# Fitting a nanobody to the helical face of NPr

The site on NPr, a phosphocarrier protein from Gammaproteobacteria, posed a problem of mixed chemistry. Its helices presented leucine and valine side chains right beside polar glutamines, with charged residues nearby. Covering nonpolar surface is generally favorable, but taking water away from an amide or a charge carries a cost unless the binder supplies a new partner.

Target sequence: MHAEDTFLIQNKLGLHARAATVLAQLALQFDAKITLYQDDKEAEGDSVLALMLLESSQGKEVRVVCEGPDADAALTAIGELIAQRFHEQE

Starting nanobody (VHH) sequence: EVQLVESGGGLVQAGGSLRLFCAASGFTISTYNISWLRQAPGKRREWVALILPDGFALYADSVKDRFTISRDNAKNTVSLQMNSLKPEDTAIYFCARFELNYEGSNIKPSDYWGQGTQVTVSS

Modelled complex:
């Protein structure tokens, strides 16, 4: 299965250490390979270091690609996490 | 040693409610992300819900608005309140702690699972 979409980073701090950790822990729960793309960079969704190296900040778009049996569920969950600003007040 | 034990499963009629519990030992559950997952006979395991240490919760679309995940830090437990149950919710339910290990750029995930608790929803 293949699923992908592009999401707007909405939290003030973007993909900083806490946000990257939450995303990576969520990604591990799915039987799917998850990859994030921004500009000319890519990051494995279960790698906190790689996610932080995207240097994604508020207002940037990230393309999320999921491959595997859980691709649709993974994309939906990650999109919701991003839409809720990683549960950050700003 | 880290252990997770699920309880609260059983047989319930469609439209009914059930509350599951996940008891942690060997660690303080309040500082970890905890998930519920489920596996129906002949199906792949699927994610149900996630709760963060600060109480923020995410849900799979199939259970959103029907299930509520919460934590009781005094009892070192996480619970899953399941309302408006459907036969499709029949499964073994597991709670899990996923953990990332930082070793340079080579991250090795680890996970801890309970033995699961059976939920059966009859029509």

All structures and effects on binding described here came from a structure prediction model, and none was measured in a laboratory. Numbering is sequential along each chain and follows no antibody scheme. Every edit was made in the binder, and each mutant was built on and compared with the best design so far.

## F56Y+E99D

In CDR2, F56 lay against target Q84 and H87, while E99 in CDR3 had no steady contact with NPr. Editing both gave a large predicted gain, and the pair was carried forward.

Y56 touched target L81, F86 and H87, and D99 grazed target L28. Binder L50 and the backbone of binder F98 gained contacts with target Q25, while binder W47 lost target A77. The interface may have settled into a better fit, but neither edit could be credited alone.

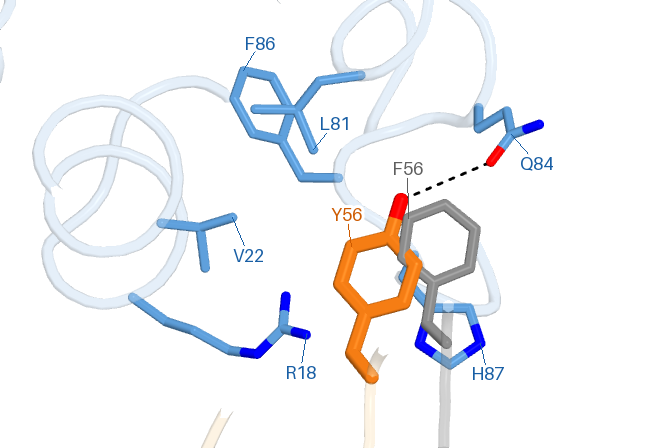
F56Y near target L81, Q84, F86 and H87, with the old side chain in gray, the new one in orange and target residues in blue. These views use one predicted model apiece and draw its polar contacts as dashes; the description keeps to bonds found in a majority of the models.

## L50V

L50 in CDR2 rested against target Q25. With valine there, predicted affinity was far lower, and leucine stayed. The model could not place the mutant reliably on NPr. Valine is shorter and branches closer to the backbone, so it may have left a gap beside the helix.

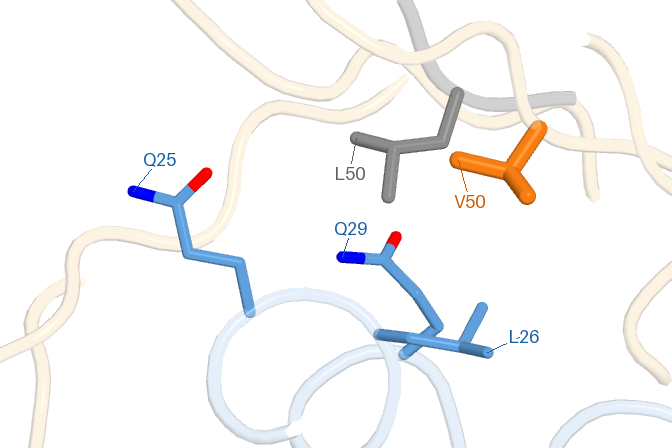
L50V beside target Q25, L26 and Q29.

## F98M

F98 in CDR3 covered target L28 and Q29, and its backbone formed a hydrogen bond with target Q25. Methionine was expected to enhance affinity, and this mutant became the best design so far.

M98 kept both side-chain contacts, although the hydrogen bond was no longer seen. A flexible nonpolar chain probably followed the helix surface more comfortably than a rigid ring.

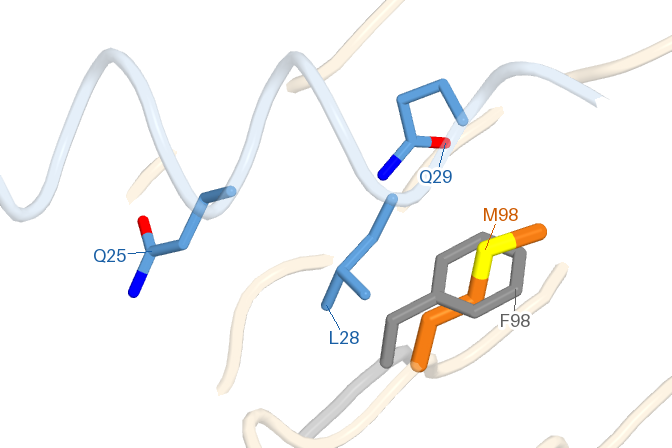
F98M with target Q25, L28 and Q29.

## Y56V

The Y56 ring contacted target L81 and H87. Replacing it with valine brought a predicted gain, so V56 joined M98 and D99 in the best design so far.

Valine touched only target H87, which binder L58 now reached as well. The smaller side chain may have allowed this part of CDR2 to sit more closely against the target.

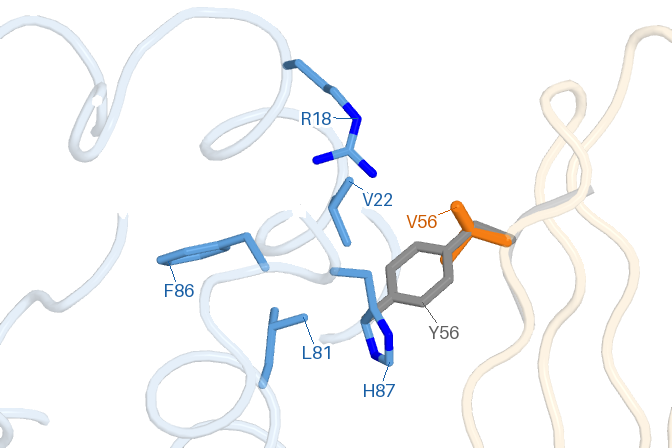
Y56V near target L81, F86 and H87.

## N33D

N33 in CDR1 lay against target Q25 and formed a hydrogen bond with it. Aspartate was expected to reduce affinity sharply and was not kept. No dependable binding geometry emerged. Aspartate has nearly the shape of asparagine, so the likely causes were the loss of a hydrogen bond donor and the cost of burying a charge.

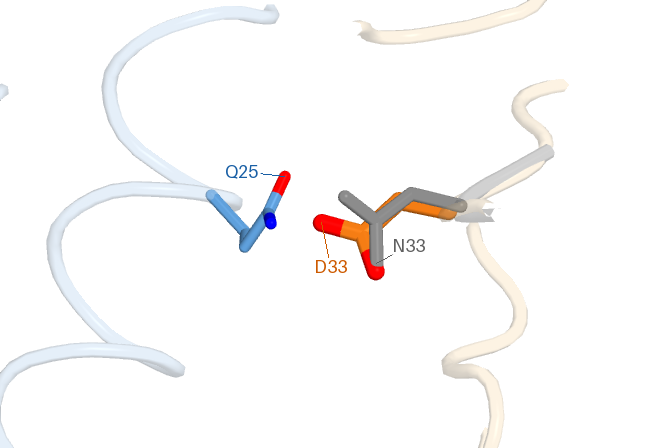
N33D laid onto the earlier design's pose, beside target Q25.

## E103V

E103 in CDR3 only brushed target L49. Predicted affinity was essentially unchanged with valine, and glutamate was retained.

V103 made no lasting contact. The backbone of binder M98 gained a hydrogen bond to target Q25, while binder L52 and L100 lost touch with that glutamine. These changes may have offset each other, and the charge at position 103 appeared dispensable.

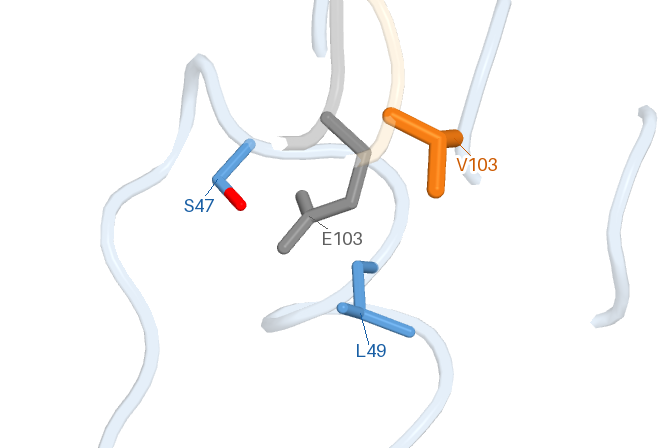
E103V with target S47 and L49.

## L50I+L58Y

In the best design so far, L50 contacted target Q25 and Q29, and L58, also in CDR2, contacted target L26, L81 and H87. The double mutant showed a large predicted loss and was set aside.

Its position on NPr was uncertain. Altered branching at position 50 or extra bulk at position 58 could have spoiled the fit, and this mutant could not distinguish the two.

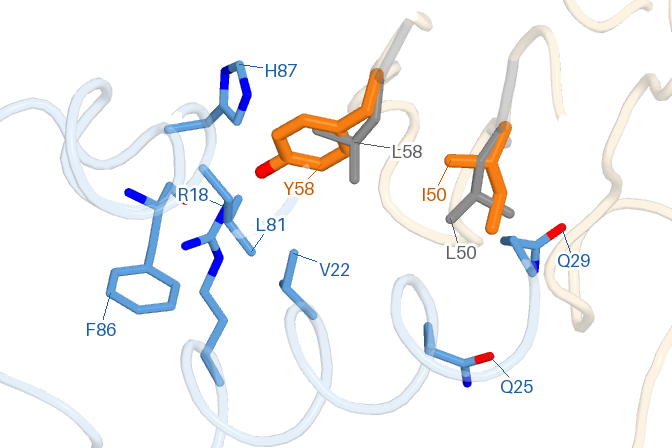
L50I+L58Y overlaid on the earlier pose, with target residues including Q25, Q29, L81 and H87.

## E103I

Isoleucine replaced E103, whose only contact was a glancing one with target L49. Predicted affinity fell steeply, and the edit was dropped.

I103 found no steady partner, and the nanobody shifted on the target. Binder R44 lost its hydrogen bond to the backbone of target P69, and binder L50 lost target Q29. The local contacts did not explain why isoleucine did this when the similar valine was tolerated.

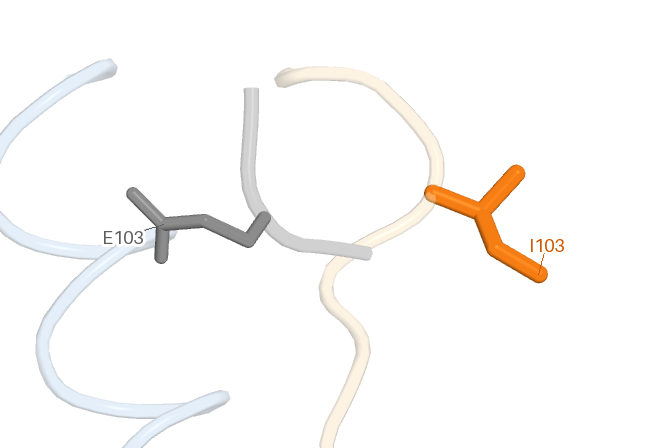
E103I with the old binder laid onto the new pose and no target residue close enough to be drawn.

## M98F+L100I

M98 lay against target L28 and Q29, and its CDR3 neighbor L100 covered target A24, Q25 and L28. Together, the edits were expected to reduce affinity greatly, and neither was kept.

F98 touched the same residues as methionine, I100 added target T21 and V48, and binder Y102 gained a backbone hydrogen bond with target L49. Wider contact thus did not mean a better prediction. Restoring phenylalanine undid an earlier predicted gain and probably contributed, but the effect of L100I was not isolated.

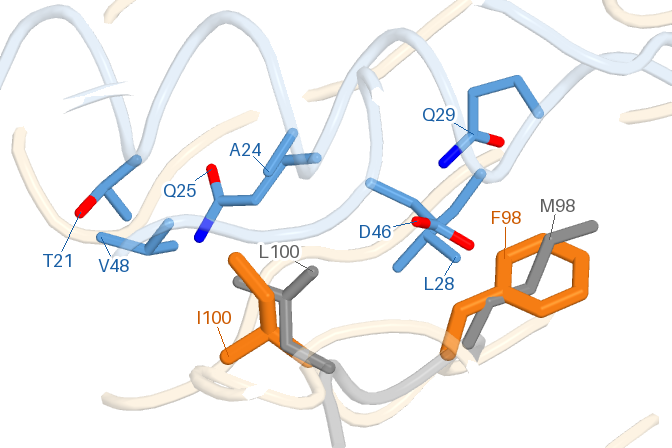
M98F+L100I among target T21, A24, Q25, L28, Q29 and V48.

## L50H+M98L

Binder L50 and M98 both touched target Q29, with the former also meeting target Q25 and the latter target L28. Predicted affinity was much lower for this mutant, so both residues stayed.

The model found no convincing arrangement of the complex. A polar ring at position 50 or a branched chain at position 98 might have disturbed the fit around their shared glutamine.

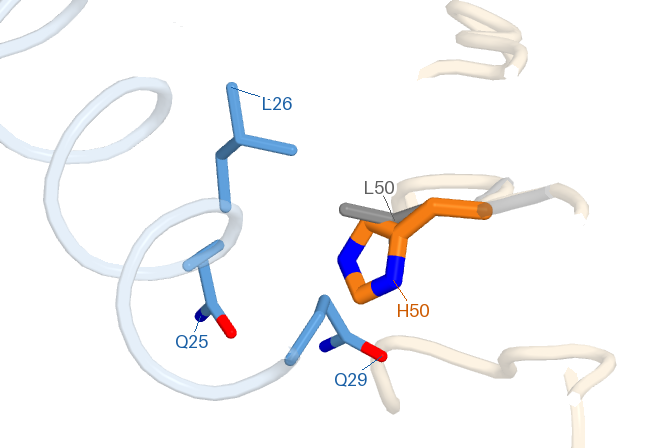
L50H laid onto the earlier pose, near target Q25, L26 and Q29.

## M98S

This edit shortened M98, which spanned target L28 and Q29, to a small polar residue. A large predicted loss followed, and methionine was retained.

S98 made only faint contact with target Q25 and Q29 and no longer reached L28. Since both phenylalanine and methionine had covered that leucine, the position seemed to need nonpolar reach, preferably with some flexibility.

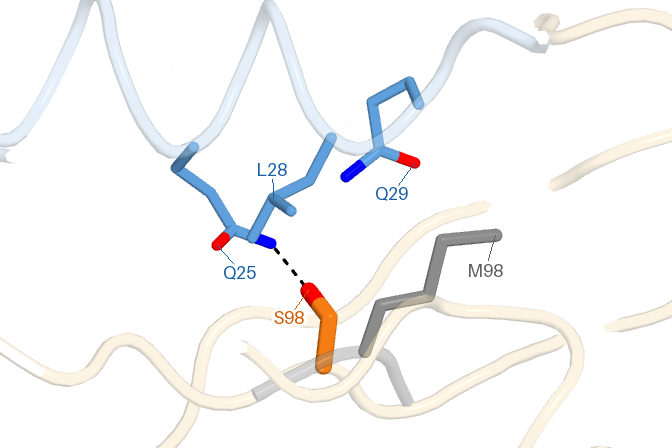
M98S beside target Q25, L28 and Q29.

## S35Y

The hydroxyl of S35 in CDR1 formed a hydrogen bond with target Q29. Tyrosine lowered predicted affinity greatly and was not adopted. The mutant had no well-defined placement. Tyrosine also carries a hydroxyl, but at the far end of a large ring, which probably overshot the glutamine and crowded the interface.

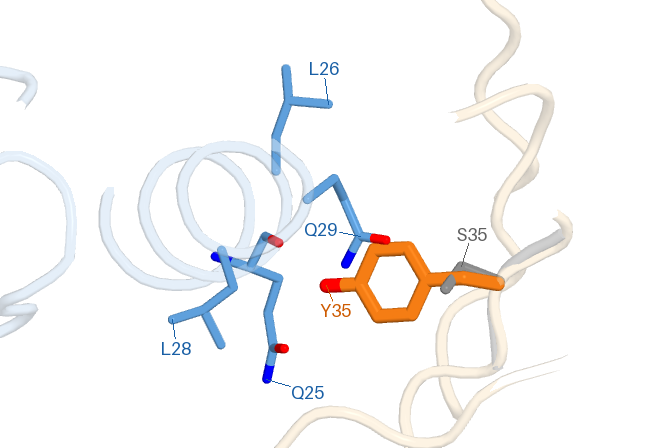
S35Y overlaid on the earlier pose, with target Q25, L26, L28 and Q29.

## L100Y

L100 sat on the helical patch formed by target A24, Q25 and L28. With tyrosine in its place, predicted affinity was far lower, and leucine stayed.

Y100 instead touched target D46 and V48 and formed a hydrogen bond to the D46 backbone, while binder L52 lost target Q25. The ring was probably too large for the original patch, and the new bond apparently did not make up for leaving it.

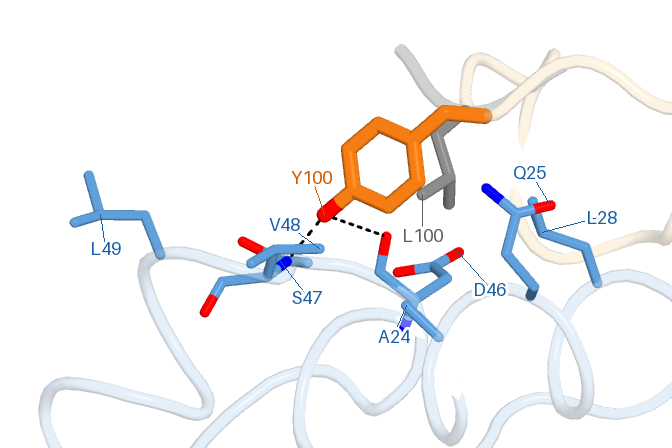
L100Y with target A24, Q25, L28, D46 and V48.

## L100H

Histidine next replaced L100 over target A24, Q25 and L28. The result was a large predicted loss, and the edit was discarded. The complex was too uncertain for contacts to be read. Taken with tyrosine, this suggested that a flat ring bearing polar atoms suited the patch less well than an aliphatic chain.

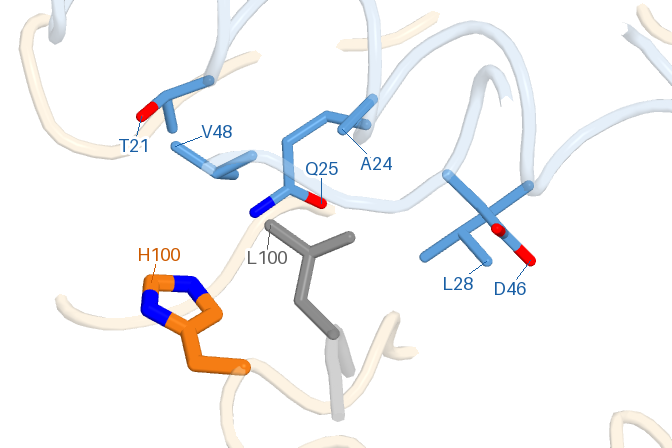
L100H laid onto the earlier pose, near target T21, A24, Q25 and L28.

## E103K

This edit reversed the charge of E103, which lightly touched target L49. Lysine was expected to reduce affinity and was not carried forward.

K103 had no stable contact, and binder L52 lost target Q25. None of the three replacements at this position engaged NPr steadily, so their differing outcomes may have reflected indirect effects on the CDR3 loop.

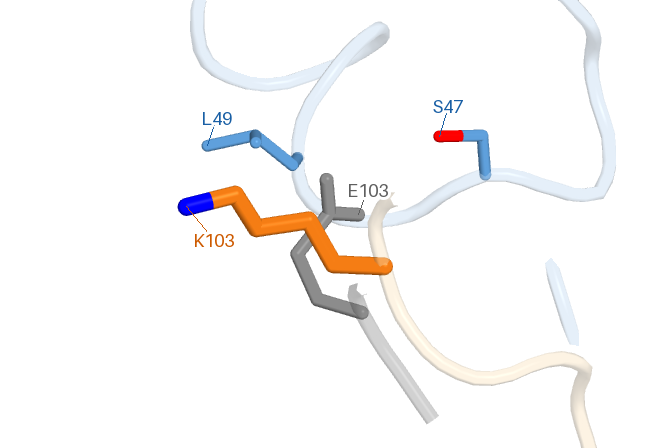
E103K near target S47 and L49.

## L50E

Glutamate took the place of L50 against target Q25 and Q29. Predicted affinity dropped sharply, leaving the best design so far unchanged.

The model did not settle on a binding mode. Although its neighbors were polar, a carboxylate here probably lost water without adequate compensation. Alongside L50V, this suggested that both the length and the nonpolar character of leucine mattered.

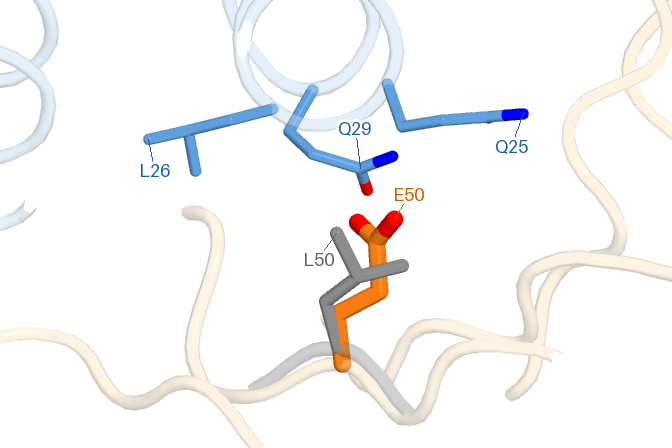
L50E overlaid on the earlier pose, beside target Q25, L26 and Q29.

## L58Y

L58, which bridged target L26, L81 and H87, was now edited alone. Tyrosine produced a large predicted loss and was not kept.

No reliable complex was obtained, plausibly because the ring did not fit where leucine had nestled. This edit was therefore enough to account for the predicted loss of L50I+L58Y, and the effect of L50I alone remained unknown.

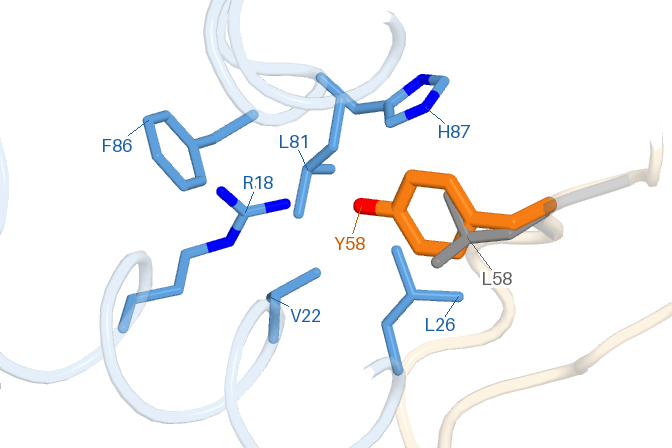
L58Y laid onto the earlier pose, among target L26, L81, F86 and H87.

## N33S+V56Q

N33 formed a hydrogen bond with target Q25, and V56 rested on target H87. Changing both was expected to reduce affinity greatly, and the mutant was set aside.

Its placement could not be trusted. Serine may have been too short to reach target Q25, or glutamine too polar for position 56, but the two effects could not be separated.

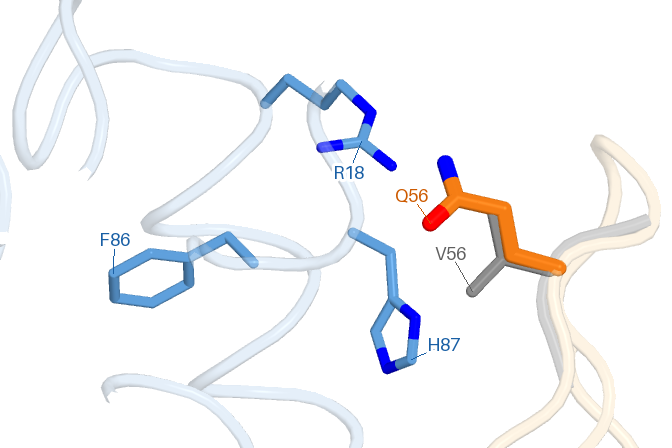
V56Q overlaid on the earlier pose, with target R18, F86 and H87.

## The resulting design: F56V+F98M+E99D

The best design overall was the mutant made by Y56V. It differed from the start by F56V+F98M+E99D, and its predicted affinity was far higher, with a confidently modelled interface.

Final sequence: EVQLVESGGGLVQAGGSLRLFCAASGFTISTYNISWLRQAPGKRREWVALILPDGVALYADSVKDRFTISRDNAKNTVSLQMNSLKPEDTAIYFCARMDLNYEGSNIKPSDYWGQGTQVTVSS

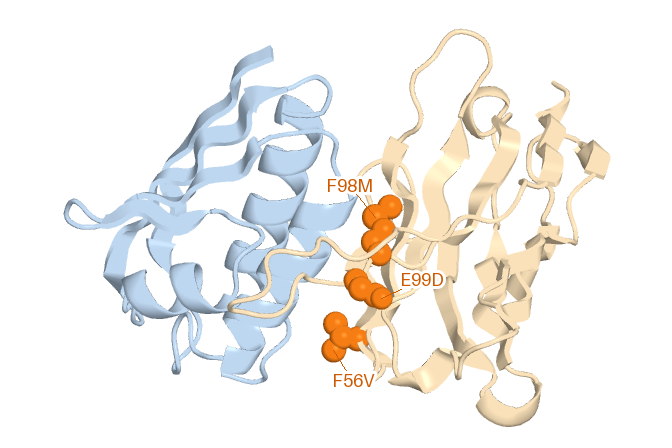
The whole final complex, with the target in pale blue, the binder in pale orange and the side chains changed by F56V+F98M+E99D as orange spheres.

## What NPr asked of a binder

The predictions favored a binder organized around target Q25 and Q29. Small, neutral hydrogen bond partners, binder N33 and S35, met these glutamines, and nonpolar side chains surrounded them. The preferred ones were leucine at binder positions 50 and 100 and a flexible methionine at 98, with the last two also covering target L28. Near target L81 and H87, the predictions favored leucine at binder position 58 and a compact valine at 56.

Other contacts were present but never tested by an edit. Binder W47 covered target L26, Q29 and F30, binder L52 met target V22 and Q25, and binder R44, D54 and K64 formed salt bridges with target D70, R18 and E80, respectively. The separate value of binder D99 was unknown.

On the binder, the predictions disfavored a negative charge at 33 or 50, shortened side chains at 50 or 98, and rings at 35, 58 or 100. They also favored leaving E103 alone, since even this peripheral position could lower predicted affinity when changed.